# Mutating a minibinder against a nucleotidyl transferase domain

The binder covers a surface of strands, helices and loops, where aromatic side chains lie among charged ones. The target is a polymerase nucleotidyl transferase domain-containing protein from Thermoproteaceae. All structures and binding effects here are computed, not measured.

Target: MVNYDYLIEDARRRQDVFRNLDRYLRIIKEVVKSIDPNAEVYLFGSVAENRYALSSDIDVLVITNVDPGIILERLWKAGIEPPFEIHVRTPDKLTYYERFSKLIKV

Starting binder: DRLRRILRRMSPEFRRALGRAARRYRRAGAERTLANIENIAMNLYEPDEGDMKALIELLREYKRLGRRERREFFRLLERLA

Folding the sequences together gives this model.
């Protein structure tokens, strides 16, 4: 059972994210780089393929040797929440995303 | 169905790690995402190339699911442990 006001609020939050995607990606990159200057940030999934709707998740790939918990906690504190889905992987995993998906470097 | 076929292509050890991760995430009560379950599972067991290919395909199929179907999917993952 879903409250009508919740659906409207959720839709507005998603619209803000998609309208301001560059700003949010800059925040993600800045936070990640402050923890690990050598980390890399990529988009993949439907957003990277220019096939997305308001209901879409925004899949972000963070390449780092830093523990995922540290990355996720810092991003959450910086306001990074759904629709962002943060995938944290070690550098040796990058090749699988390059081979099996389309990546856009942030 | 298609999701079960993808899961069967993973190593038994990695499937078990996904199940353990899904159970841990359920107890937290937070909004569940496959990304968060994957992050935990990879700390429990190192996936091989076949596991990674299947995982990326699984993510693609998961994104096609609605809310109710995602809940059923997470229950499926829990049973892998």
């Amino acid at each position: 059972m879903v409250n009508y006001d919740y659906l409207i609020e959720d839709a507005r939050r998603r619209q803000d994210v998609f309208r301001n995607l560059d700003r949010y990606l800059r925040i993600i990159k800045e936070v990640v780089k402050s923890i690990d200057p050598n980390a890399e940030v990529y988009l993949f999934g439907s957003v990277a393929e220019n096939r997305y709707a308001l209901s879409s998740d925004i899949d972000v790939l963070v390449i780092t040797n830093v523990d995922p918990g540290i990355i996720l906690e810092r991003l959450w504190k910086a306001g990074i929440e759904p629709p962002f889905e943060i995938h944290v992987r070690t550098p040796d995993k990058l090749t699988y995303y390059e081979r099996f998906s389309k990546l856009i470097k942030v | 169905d298609r999701l079960r076929r993808i899961l069967r292509r993973m190593s038994p050890e990695f499937r078990r790690a996904l199940g353990r991760a899904a159970r841990r995430y359920r107890r937290a009560g937070a909004e569940r995402t496959l990304a968060n379950i994957e992050n935990i599972a990879m700390n429990l067991y190192e996936p091989d190339e076949g596991d990674m290919k299947a995982l990326i395909e699984l993510l693609r199929e998961y994104k096609r699911l609605g809310r109710r179907e995602r809940r059923e999917f997470f229950r499926l993952l829990e049973r892998l442990a």

Each step mutates the reference, the best binder so far.

## M42L and M52L

What happens when two binder methionines become leucines? The modelled interface deteriorates sharply. M42 lay against target R89, and M52 against target K93, Y96 and Y97; the variant has no reliable placement. Branched leucine may fit less well than flexible methionine at one or both sites.

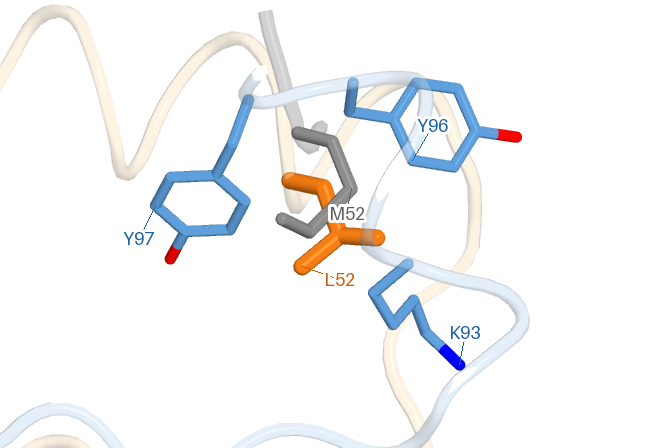
M52L beside target K93, Y96 and Y97, with the old side chain gray, the new orange and target residues blue. Dashes in these pictures mark polar contacts in a single prediction; some don't hold up in repeat predictions, and the text doesn't count them.

## L59W and K63Y

How do two aromatics fare in helix 4? They are strongly disfavored by the calculation, and the binding position becomes uncertain. L59 touched target F44 and H87. K63 formed salt bridges with target D57, D59 and E85, which uncharged tyrosine cannot replace.

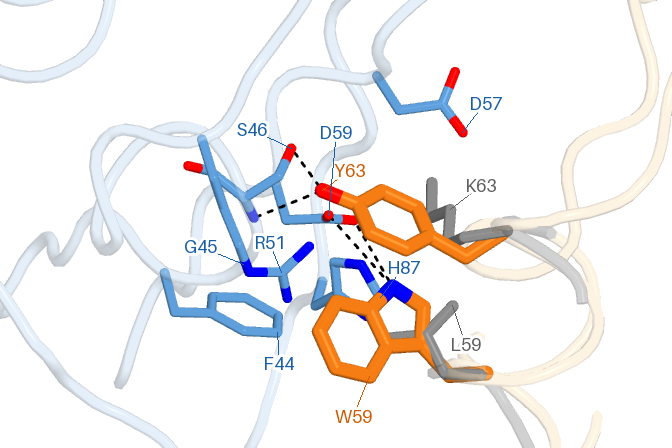
K63Y and L59W near target F44, D57, D59 and H87.

## E46K and M52Q

What follows a loop charge reversal and a polar residue in helix 4? The predicted effect is strongly negative. K46 escapes likely repulsion from target D92 but forfeits the salt bridge to target K93. Q52 keeps target K93 and Y96 while losing Y97.

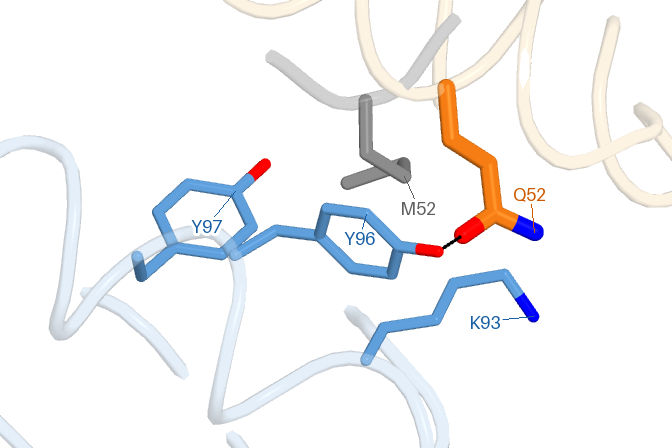
M52Q with target K93, Y96 and Y97.

## E38V and L59Y

How does valine in helix 3 combine with tyrosine in helix 4? The variant is far inferior by the score. V38 loses glutamate's hydrogen bond to target H87 and salt bridge to R89. Y59 hydrogen-bonds to target D59, E85 and H87, but leaves F44, and binder K63 loses its bridge to target E85.

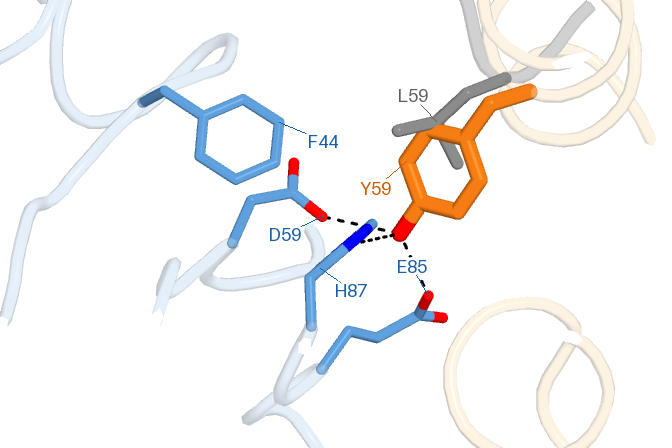
L59Y among target F44, D59, E85 and H87.

## A35Y and E38K

What do tyrosine and lysine do in helix 3? This design is expected to be a much weaker binder, with no dependable docking. Tyrosine may crowd target E85 and H87, where A35 sat, while K38 could repel target R89.

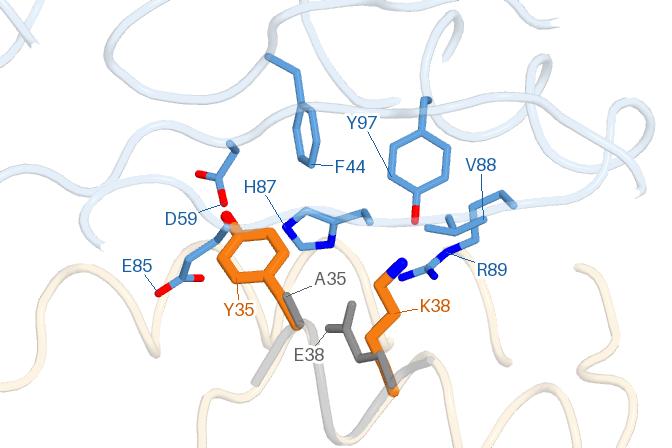
A35Y and E38K laid onto the earlier pose, near target E85, H87 and R89.

## K53E and I56L

What about a charge reversal and a change of branching in helix 4? The modelled interface improves greatly, and this becomes the reference. Position 53 shifts from target F100 to Y96, while L56 retains target Y96, Y97 and F100. Binder L59 and R60 now lean on F100 and binder N39 on target L72, although binder E49 loses its bridge to target R99. Closer packing may explain the gain, but neither mutation is tested alone.

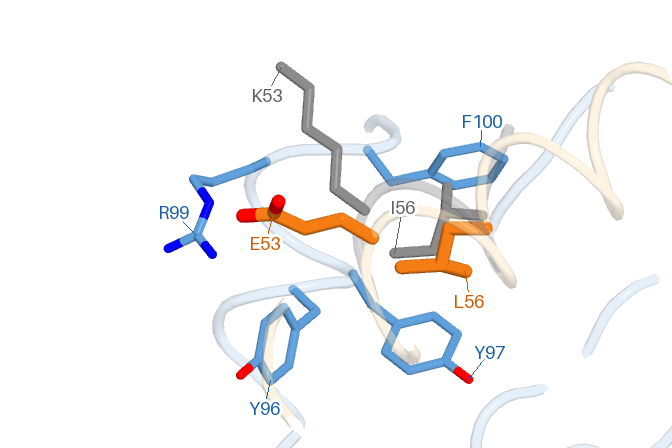
I56L and K53E beside target Y96, Y97, R99 and F100.

## E38L and L59W

How do leucine and tryptophan fare across helices 3 and 4? The predicted effect is negative. W59 keeps leucine's partners and adds target G45 and D59, hydrogen-bonding to the latter. However, L38 only brushes target R89, and losing that salt bridge may outweigh the additions.

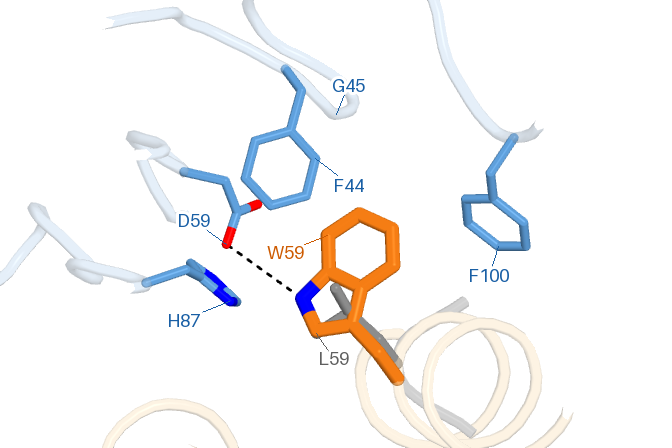
L59W among target F44, G45, D59, H87 and F100.

## F14M and M42F

What if helix 2 loses a phenylalanine and helix 3 gains one? The pair is favored by the calculation and joins the reference. Position 14 has no lasting target contact either way. F42 rests on target R89 as methionine did, and a ring may suit arginine's flat, charged group, though its contribution is not isolated. The gain comes despite binder E38 losing its hydrogen bond to target H87.

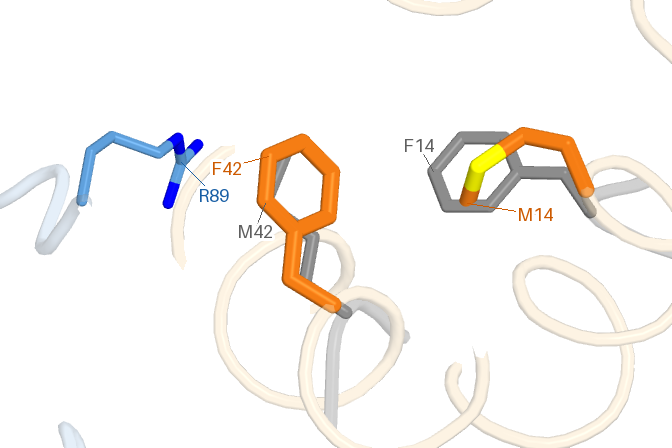
M42F and F14M, with target R89.

## D1S and L34W

What comes of an N-terminal serine and a tryptophan in helix 3? The variant is inferior by the score. Neither original residue held the target; S1 stays clear and W34 just grazes target E85. These contacts do not explain the decline.

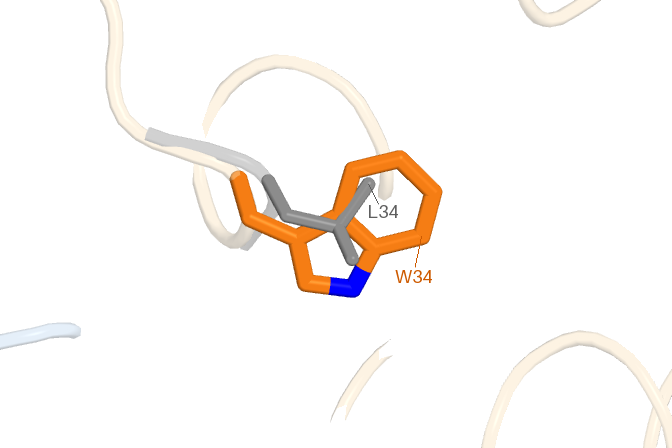
L34W, with no target residue close enough to draw.

## T33R and K63A

Does it help to add a positive charge in a loop and remove one from helix 4? The modelled interface deteriorates severely, leaving no trustworthy pose. T33 lay against target E85. Arginine there apparently cannot compensate for losing K63's bridges to target D57, D59 and E85, or is itself disruptive.

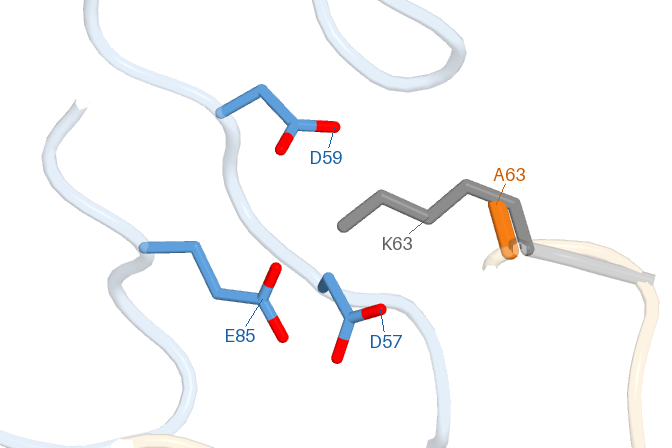
K63A laid onto the earlier pose, facing target D57, D59 and E85.

## A35V and L59F

What does extra hydrophobic bulk do in helices 3 and 4? The design is expected to be a weaker binder. V35 still meets target E85 and H87, and F59 adds target D59 to leucine's partners. No contact is lost, so crowding is only a possible explanation.

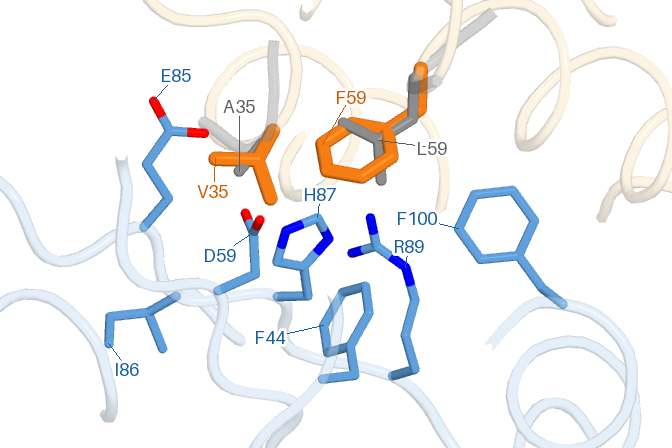
L59F and A35V near target F44, D59, E85, H87 and F100.

## N36M and M52E

How does moving a methionine from helix 4 to helix 3, with glutamate in its place, turn out? It is heavily disfavored by the calculation, which cannot place the binder convincingly. N36 only skimmed target L72. M52 nestled against target K93 and Y96, where a charged replacement may be costly to bury.

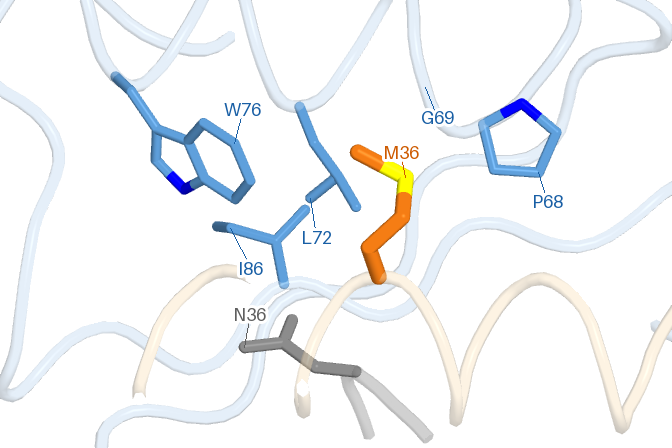
N36M near target P68, L72, W76 and I86.

## E38Q and L56G

What follows an amide in helix 3 and glycine in helix 4? The predicted effect is strongly negative. Q38 trades the salt bridge to target R89 for a hydrogen bond. G56 abandons target Y96 and Y97 and scarcely reaches F100; glycine also tends to destabilize helices.

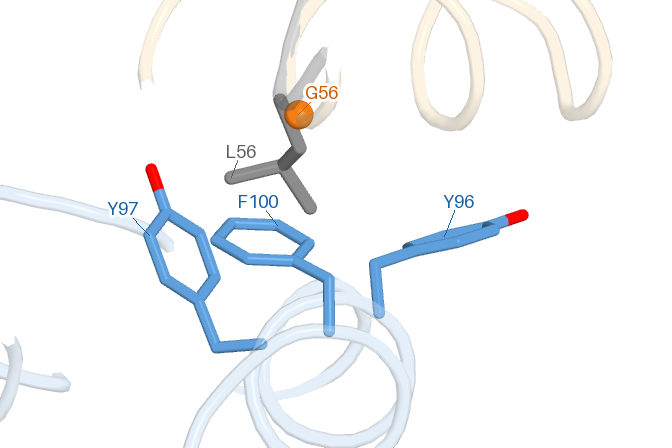
L56G opposite target Y96, Y97 and F100.

## L18F and R24E

What do two mutations in helix 2 achieve? The result is inferior by the score. Neither position engages the target steadily, before or after, and binder E38 even regains its hydrogen bond to target H87. The cause might lie within the binder's fold.

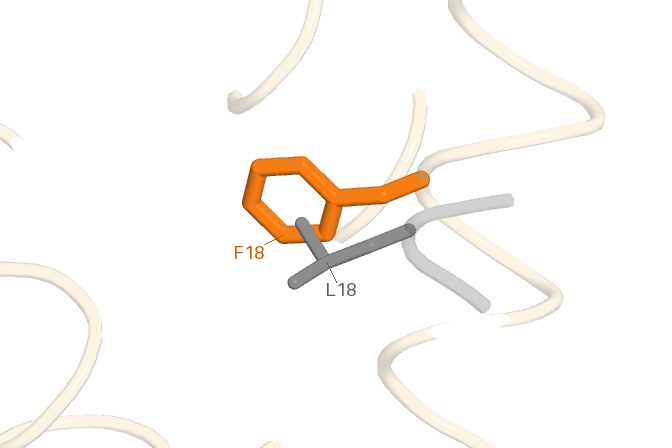
L18F, with no target residue near enough to show.

## N39V and L59V

How do valines fare in helices 3 and 4? The variant is expected to be a far weaker binder, and its placement is unresolved. N39 hydrogen-bonded to target R89 and the backbone of I86 and V88, which valine's side chain cannot do. V59 also offers less reach toward target F44, H87 and F100.

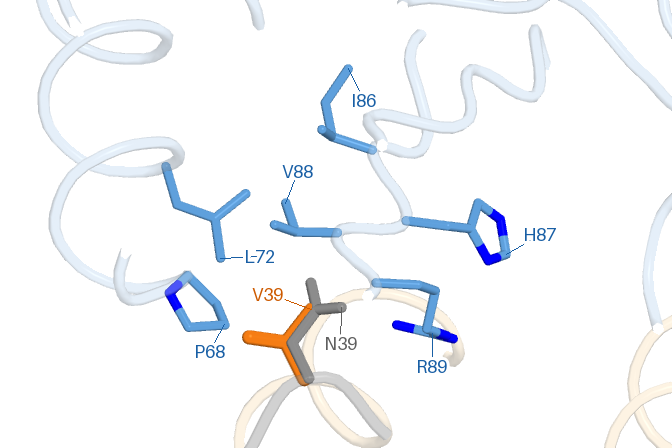
N39V beside target L72, I86, V88 and R89.

## E38A and Y62M

What happens with alanine in helix 3 and methionine in helix 4? The modelled interface deteriorates greatly. A38 cannot form the salt bridge to target R89, and M62 loses tyrosine's faint touch on target E85. The bridge seems the larger sacrifice.

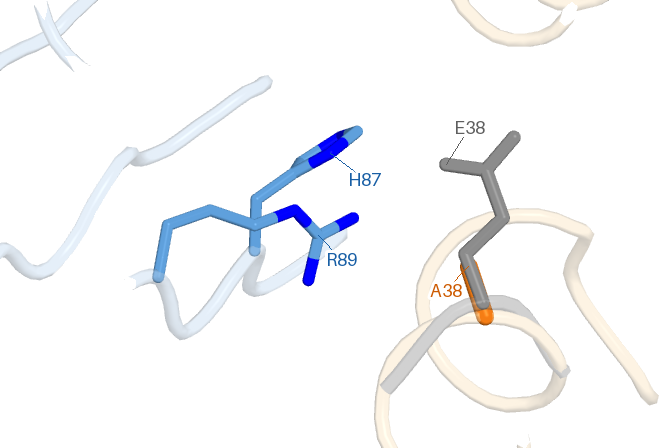
E38A near target H87 and R89.

## E38D and E49W

What about a shorter acid in helix 3 and tryptophan in helix 4? The pair is strongly disfavored by the calculation, with no credible binding arrangement. Aspartate may fall short of target R89, or tryptophan may be too bulky where E49 met target Y96.

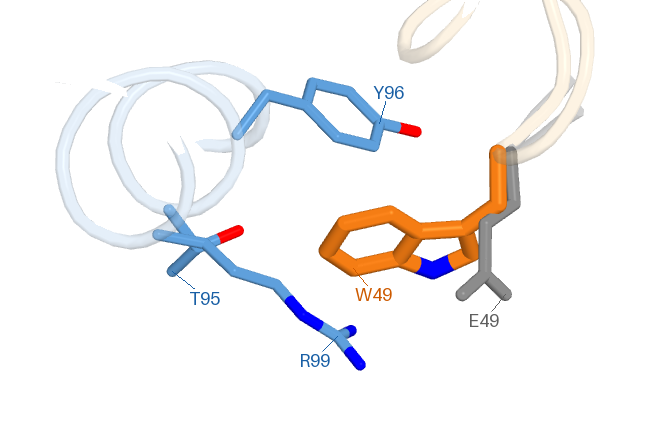
E49W near target T95, Y96 and R99.

## L59Y and Y62N

What does relocating a tyrosine along helix 4, leaving asparagine behind, do? The predicted effect is negative. Y59 retains leucine's partners and hydrogen-bonds to target D59. Meanwhile, N62 no longer skims target E85, and binder R70 loses its salt bridge to target D57, perhaps cancelling any benefit.

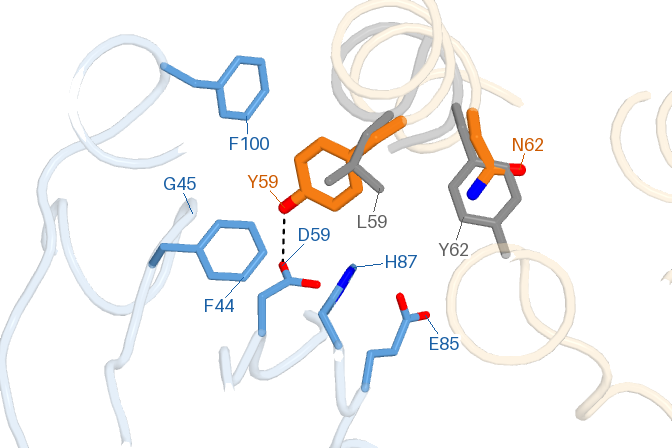
L59Y and Y62N near target F44, D59, E85, H87 and F100.

## What the target wants

The best design carries F14M, M42F, K53E and I56L. It is far superior to the start by the score, with a confidently predicted interface.

Final binder: DRLRRILRRMSPEMRRALGRAARRYRRAGAERTLANIENIAFNLYEPDEGDMEALLELLREYKRLGRRERREFFRLLERLA

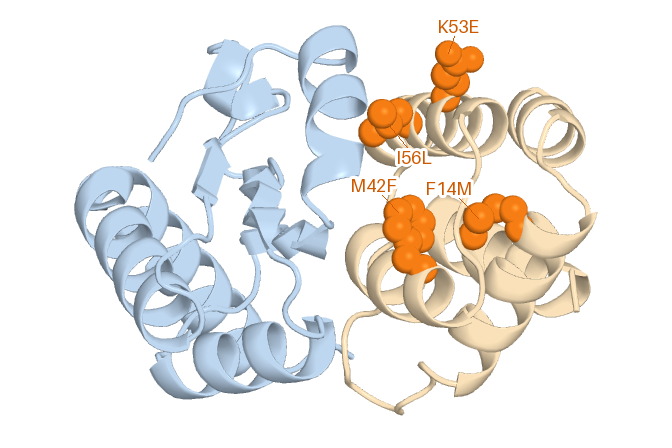
The final complex, with the target pale blue, the binder pale orange and changed side chains as orange spheres.

Because mutations come in pairs, preferences at single positions are inferences. The predictions favor hydrophobic binder residues along helix 4: M52 against target K93 and Y96, L56 against Y96, Y97 and F100, and L59 against F44, H87 and F100.

In helix 3, they favor small A35 beside target E85 and H87, and N39 bonding to the target's strand backbone. Binder E38 supplies a long acidic side chain for target R89, and F42 an aromatic face. Binder K63 and R70 provide positive charge near target D57, with K63 also bridging D59 and E85, while binder E46 pairs with target K93.

The predictions argue against replacing binder E38, N39, M52 or K63, enlarging A35, or reducing position 56 to glycine. They also discourage aromatics at binder position 59: every variant carrying one falls behind, even when it adds contacts.